The target is a VRR-NUC domain-containing protein from a marine sediment metagenome.

Target sequence: MTEAEFATQFEGSKKTSGLFELGGWRWCHFRPAMSQKGWRTPLSGDKGLPDYIATRRRENEYRKETLFIEIKGEGGRLTLEEKDWVADLRAAGQSVHVWWPKDYQDAQEVLLANCDFDFARVKENGRLL

Starting antibody Fv, with heavy (HC) and light (LC) chains each numbered sequentially: VH: QVQLQESGPGLVKPSETLSLTCTVSGFPVSRDFMHWVRQAPGKGLEWLGVIFPAGGTVYNTPFTSRLTISVDTSKNQFSLKLSSVTAADTAVYYCARLGPRDSVHWGQGTLVTVSS VL: EIVLTQSPDFQSVTPKEKVTITCRASQSVYDSVHWYQQKPDQSPKLLIKYATELESGIPSRFSGSGSGTDFTLTINSLEAEDAATYYCQQLYIFPYTFGQGTKLEIK

This is the structural model for those sequences.
Amino acid sequence: MTEAEFATQFEGSKKTSGLFELGGWRWCHFRPAMSQKGWRTPLSGDKGLPDYIATRRRENEYRKETLFIEIKGEGGRLTLEEKDWVADLRAAGQSVHVWWPKDYQDAQEVLLANCDFDFARVKENGRLL
Amino acid sequence: QVQLQESGPGLVKPSETLSLTCTVSGFPVSRDFMHWVRQAPGKGLEWLGVIFPAGGTVYNTPFTSRLTISVDTSKNQFSLKLSSVTAADTAVYYCARLGPRDSVHWGQGTLVTVSS
Amino acid sequence: EIVLTQSPDFQSVTPKEKVTITCRASQSVYDSVHWYQQKPDQSPKLLIKYATELESGIPSRFSGSGSGTDFTLTINSLEAEDAATYYCQQLYIFPYTFGQGTKLEIK
């Protein structure tokens, strides 16, 4: 499964809802765009930001759930910049998930199960403990 | 102890709506994925759909226009409605937890016959 | 949609023999396969979770193997009580799907 095919599972298509919609998440995807220097994410600053930010607030509560999510296709690897971003975000107390297609069931648990759940235990690679 | 129990009419007339309820004990329905599966007599298992804690649903492709799954958290129940039934909808209907965690539980099943 | 194809559809087996049932997925489901046993007029009973993990309370003669697209359920010394229909299920991607079933009978 390519990264683009995997992303469709989260974002959905014209015909099917993706995990973000099914789980009630507000989300965005930082996508590359064509520039004069080739394909670039239209952001300035340090490279390697996770591809997605998603947030969800339960009604009548002030608690917020915010996730940073990086996805990879089969055989994809984190760059050094991505590893640094993931490590720094986690050190700052943020929930950061990195998912390959083999982790899709863990992604379903994180995004779809138990809206009352503040944090799932997180295994290496974003899988639940 | 976790238990799932299907209830509803055993006989439904063609063109009417099949309606079933699953009563859940031992955990809150709002905390996990809740599924419906059916099995026509002498046939295999057929997944119908799921409802998630946030209220989202996914239905199997043949049923997208006829199936509604809903939840009543105050009664700890979830339900199935299948509209415009025919004899092909005669089956044992199961409510279930099917994963993805370590929690797999099936109801006992209830036979629904579609007949005049 | 992921199609699961089981083989064989039916098998008649002598007690104490080894039985092998296969399940092939139309695309990779990684390890997200469960195996069920179903006897007449009963709900499916979970035997193996995530391709290889024996469910608590299931006899050790049952085992599962495989990953990706090819999965196997093995019964290493068939007992009379094992006469049933067996199903594989993928739980990787919605819609969840089941194999068509394999019926085992005792000679």
């Amino acid at each position: 499964m390519t990264e683009a095919e995997f992303a469709t599972q989260f974002e959905g298509s014209k015909k099917t809802s993706g995990l973000f919609e099914l789980g009630g998440w507000r989300w965005c995807h930082f996508r590359p765009a064509m520039s004069q220097k080739g394909w670039r994410t239209p952001l300035s600053g340090d490279k390697g930001l996770p591809d997605y930010i998603a947030t969800r607030r339960r009604e009548n509560e002030y608690r917020k759930e915010t996730l940073f999510i990086e996805i990879k296709g089969e055989g994809g690897r984190l760059t050094l910049e991505e590893k640094d971003w993931v490590a720094d975000l986690r050190a700052a107390g943020q929930s950061v998930h990195v998912w390959w297609p083999k982790d899709y069931q863990d992604a379903q648990e994180v995004l779809l199960a138990n809206c009352d759940f503040d944090f799932a235990r997180v295994k290496e690679n974003g899988r639940l403990l | 102890q976790v238990q799932l129990q299907e209830s509803g009419p055993g006989l439904v007339k063609p063109s009417e709506t099949l309606s079933l309820t699953c009563t859940v004990s031992g955990f809150p329905v709002s905390r996990d994925f809740m599924h419906w599966v059916r099995q026509a007599p002498g046939k295999g298992l057929e997944w119908l759909g799921v409802i998630f804690p946030a209220g989202g649903t996914v239905y199997n492709t043949p049923f997208t226009s006829r199936l509604t799954i809903s939840v009543d958290t105050s009664k700890n129940q979830f339900s199935l409605k299948l509209s415009s039934v025919t004899a092909a909808d005669t089956a044992v209907y199961y409510c279930a937890r099917l994963g993805p965690r370590d929690s797999v539980h099936w109801g006992q099943g209830t036979l629904v016959t579609v007949s005049s | 949609e992921i199609v699961l194809t089981q083989s064989p559809d039916f098998q008649s087996v002598t007690p104490k023999e080894k039985v092998t049932i296969t399940c092939r997925a139309s695309q990779s489901v990684y390890d997200s396969v469960h195996w069920y046993q179903q006897k007449p007029d009963q709900s499916p009973k979970l035997l193996i979770k995530y391709a290889t993990e024996l469910e608590s309370g299931i006899p050790s003669r049952f085992s599962g193997s495989g990953s990706g697209t090819d999965f196997t359920l093995t019964i290493n010394s068939l007992e009379a009580e094992d006469a049933a229909t067996y199903y594989c299920q993928q739980l990787y991607i919605f819609p969840y799907t089941f194999g068509q079933g394999t019926k085992l009978e005792i000679k």

All structures and outcomes described here are computed predictions, and none has been confirmed by experiment.

## Design 1: LC D31->Y

LC D31->Y leaves predicted affinity about the same. In CDR-L1, the aspartate only grazes target R127, whereas the tyrosine lies against target K102 and hydrogen-bonds to its backbone. These contacts bring no evident benefit, and the starting design remains the parent.

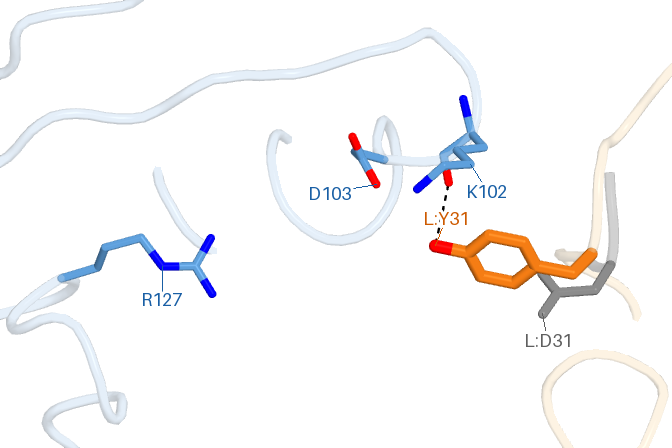
LC D31->Y with target K102, D103 and R127; close-ups show the old side chain in gray, the new in orange and target residues in blue. In every panel, a dashed line is a polar contact in that particular model; the description keeps to bonds found in a majority of the models.

## Design 2: HC F52->V

HC F52->V gives a better predicted binder, which becomes the parent. The CDR-H2 phenylalanine touches target L22 and L112, while valine retains only L112. HC A54 gains a backbone-to-backbone hydrogen bond with target L112, although HC F33 loses contact with target Q108 and A113, and LC Y92 loses its backbone bond to Q108. The smaller side chain may let the loop settle more comfortably.

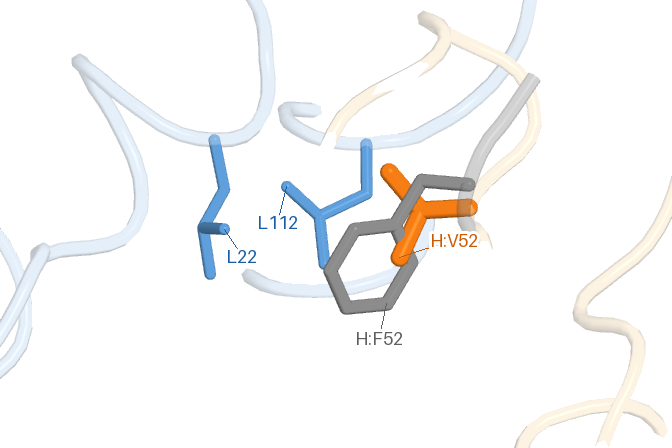
HC F52->V beside target L22 and L112.

## Design 3: LC Y92->L

With LC Y92->L, predicted affinity is far lower. In the parent, this CDR-L3 tyrosine rests against target Y104 and hydrogen-bonds to the backbone of target P101. Leucine has neither ring nor hydroxyl, a plausible cause, but the variant cannot be placed reliably on the target.

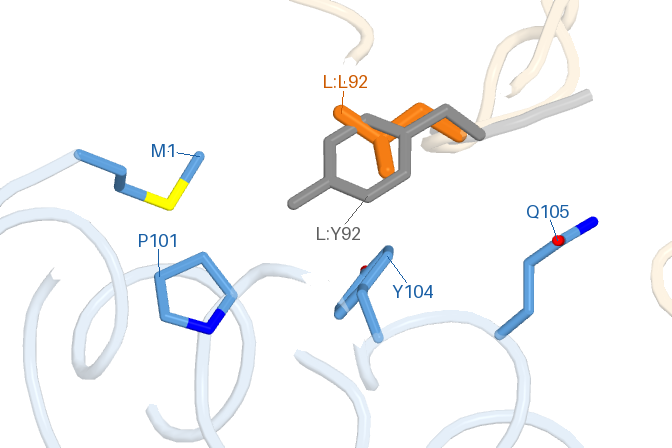
LC Y92->L with target M1, P101, Y104 and Q105.

## Design 4: HC A54->E

The swap HC A54->E yields a poorer predicted binder. Glutamate keeps this CDR-H2 position in contact with target G23 and forms a salt bridge with target R56, but the backbone bond to target L112 disappears. The ion pair may not repay that loss and the cost of partly burying a charge.

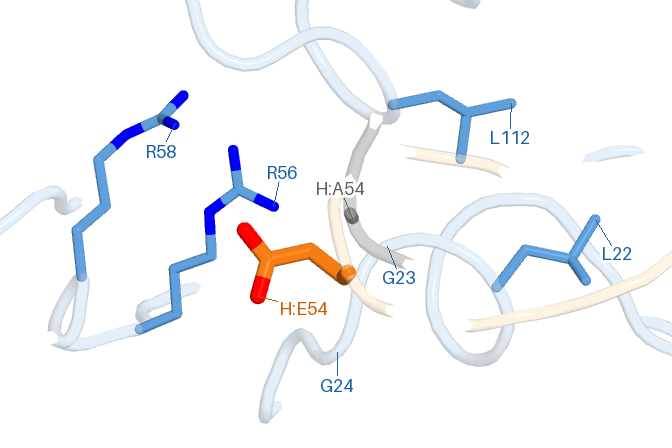
HC A54->E with target G23, R56 and L112.

## Design 5: HC P100->L

Predicted affinity is essentially unchanged by HC P100->L, and the parent is retained. The CDR-H3 proline contacts target E109, and leucine also reaches target Q105. LC Y92 regains its backbone bond to target Q108 while HC P53 loses target L112, so the changes may offset each other.

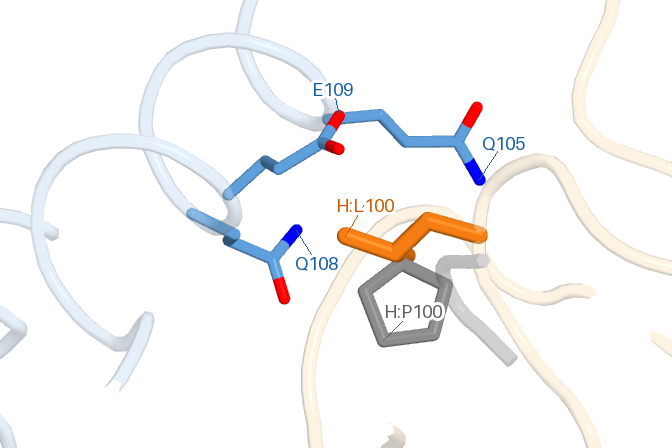
HC P100->L near target Q105, Q108 and E109.

## Design 6: LC Y92->F

LC Y92->F makes a far poorer predicted binder, with no dependable modelled placement. Phenylalanine preserves the ring that meets target Y104 and removes only the hydroxyl. Together with the leucine result, this suggests that the hydrogen bond to the backbone of target P101 is critical.

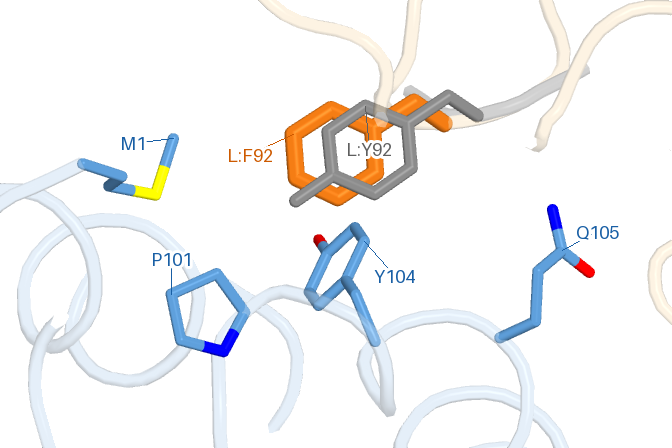
LC Y92->F beside target M1, P101, Y104 and Q105.

## Design 7: HC G56->Y

HC G56->Y produces a comparable predicted binder and is not carried forward. The CDR-H2 glycine scarcely reaches target L22, while tyrosine spreads across target L22, G23 and G24. HC P53 meanwhile loses contact with target L112. A ring evidently fits here, but the added coverage brings no net gain.

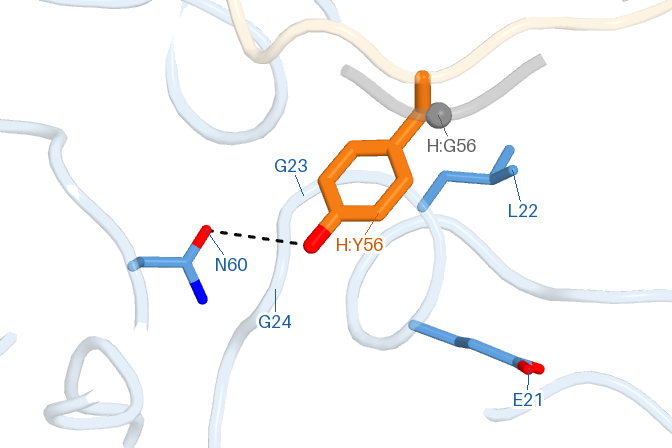
HC G56->Y with target E21, L22, G23 and G24.

## Design 8: LC Y30->D

Predicted affinity is much lower after LC Y30->D. The parent's CDR-L1 tyrosine hydrogen-bonds to target E74 and nestles against E74, P101 and K102. The variant's binding geometry is uncertain, but aspartate is probably too short to replace these contacts, and its charge may repel E74.

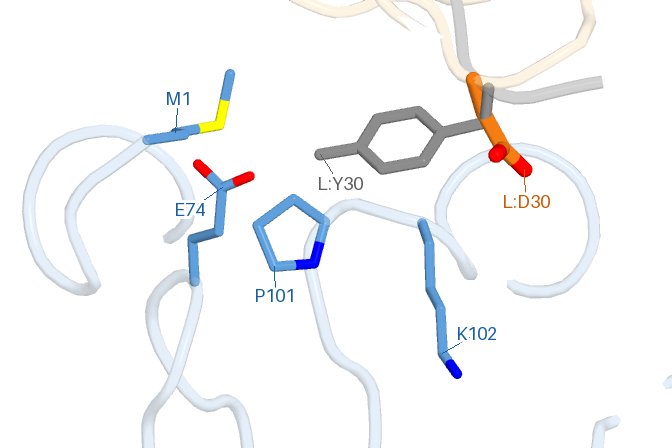
LC Y30->D with target E74, P101 and K102.

## Design 9: LC D31->I

LC D31->I has little effect on predicted affinity, so the parent stands. Neither the parent's aspartate nor the isoleucine engages the target consistently, and a new backbone hydrogen bond from HC P100 to target Q105 makes no apparent difference. Like design 1, this suggests a tolerant, peripheral position.

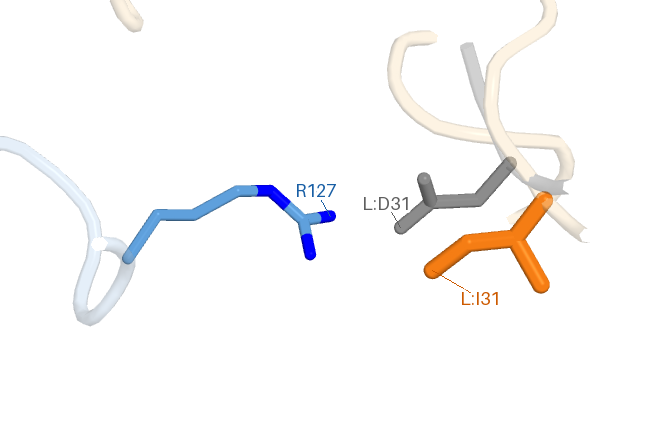
LC D31->I with target R127.

## Design 10: LC Y30->L

The LC Y30->L design is a much poorer predicted binder, and its position on the target is unresolved. Leucine is hydrophobic but cannot reproduce tyrosine's hydrogen bond to target E74 or its flat face against target P101 and K102. Since leucine is neutral, charge repulsion alone cannot account for this position's sensitivity.

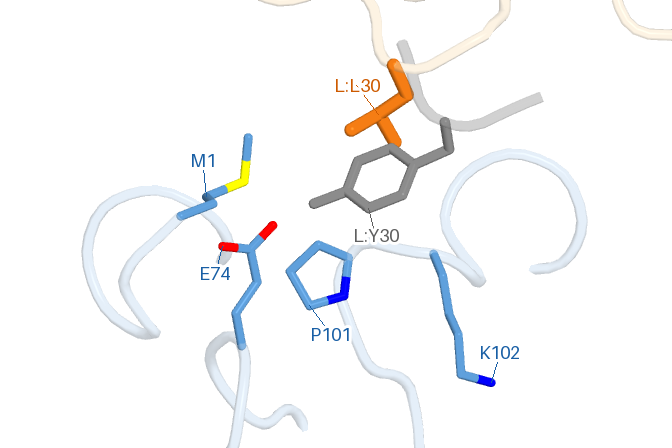
LC Y30->L near target E74, P101 and K102.

## Design 11: LC L91->N

Predicted affinity is higher with LC L91->N, which joins HC F52->V in the parent. At this CDR-L3 position, leucine makes a backbone hydrogen bond to target Q105; asparagine instead lies against Q105 and bonds through its backbone to target Q108.

The binder also shifts. HC R31 gains a backbone-to-backbone bond with target N114, HC V52 meets target L22, and HC R101 meets target E109. HC A54 gives up its bond to target L112, and LC I93 leaves target Q9. A polar residue may suit the neighbouring glutamines, but its local effect cannot be separated from the rearrangement.

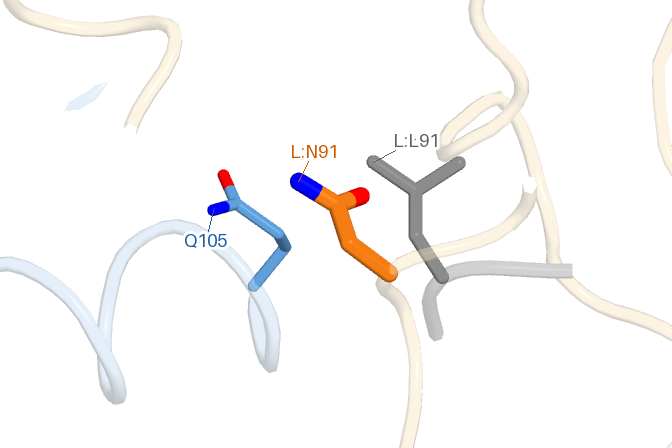
LC L91->N beside target Q105.

## Design 12: HC V58->W

HC V58->W results in far lower predicted affinity. Both side chains contact target L22 from CDR-H2, and elsewhere a salt bridge between LC D31 and target R127 is lost. Given the earlier tolerance at LC 31, the contacts do not readily explain so large a drop; tryptophan may simply be too bulky.

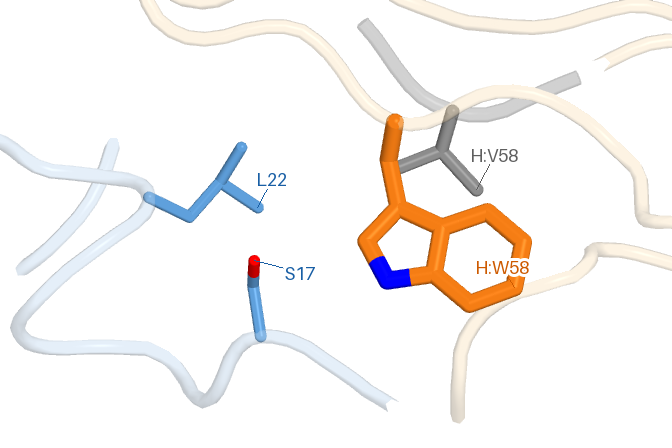
HC V58->W with target S17 and L22.

## Design 13: LC Y30->E

LC Y30->E gives a far poorer predicted binder that lacks a reliable docked arrangement. Glutamate reaches farther than aspartate, but would still bring negative charge toward target E74. Every replacement tried here removes both ring and hydroxyl, so either or both may be required.

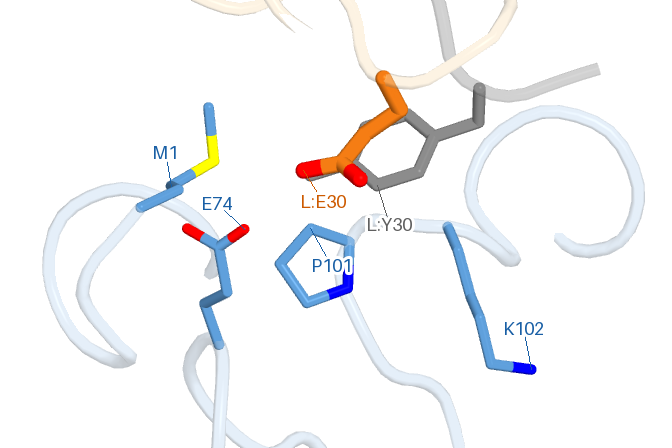
LC Y30->E beside target E74, P101 and K102.

## Design 14: HC G56->N

The HC G56->N design is a better predicted binder and becomes the parent. Where glycine only brushes target L22, asparagine rests against it and hydrogen-bonds to the backbones of target E21 and L22, although HC V52 loses its L22 contact. Because tyrosine adds surface here without benefit, the gain probably comes from the amide pairing with exposed backbone.

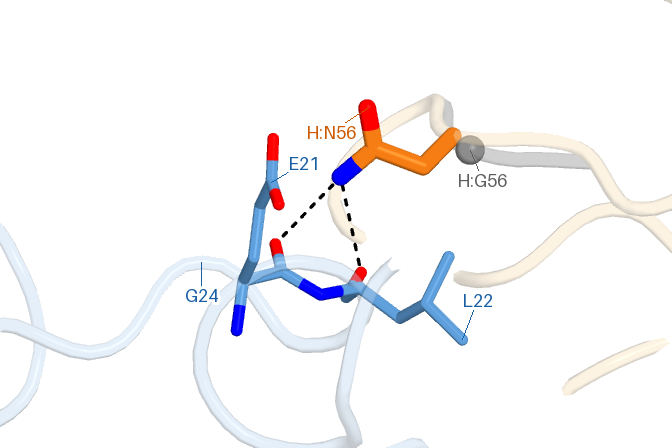
HC G56->N with target E21, L22 and G24.

## Final design and target preferences

The best design combines HC F52->V + LC L91->N + HC G56->N and is a far better predicted binder than the start, with a confidently modelled interface.

Final sequence: VH: QVQLQESGPGLVKPSETLSLTCTVSGFPVSRDFMHWVRQAPGKGLEWLGVIVPAGNTVYNTPFTSRLTISVDTSKNQFSLKLSSVTAADTAVYYCARLGPRDSVHWGQGTLVTVSS VL: EIVLTQSPDFQSVTPKEKVTITCRASQSVYDSVHWYQQKPDQSPKLLIKYATELESGIPSRFSGSGSGTDFTLTINSLEAEDAATYYCQQNYIFPYTFGQGTKLEIK

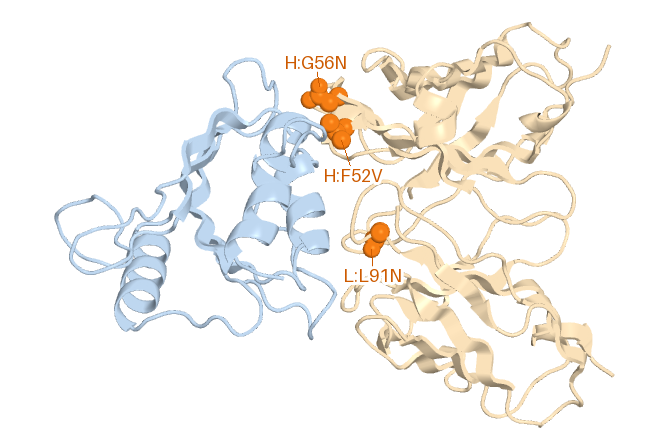
The final complex, with the target pale blue, the binder pale orange and side chains differing from the start as orange spheres.

The predictions strongly favor tyrosine at LC 30, facing target E74, P101 and K102, and at LC 92, facing target P101 and Y104. Each combines ring packing with a hydrogen bond. They also favor asparagine at LC 91, beside target Q105 and Q108. Around target L22, G23 and L112, compact CDR-H2 residues are preferred: valine at HC 52 and 58, alanine at HC 54, and a backbone-binding asparagine at HC 56.

The swaps to avoid are acidic residues or leucine at LC 30, loss of the hydroxyl at LC 92, glutamate at HC 54 and tryptophan at HC 58. LC 31 and HC 100 tolerate the replacements tried, but added contact there does not raise predicted affinity.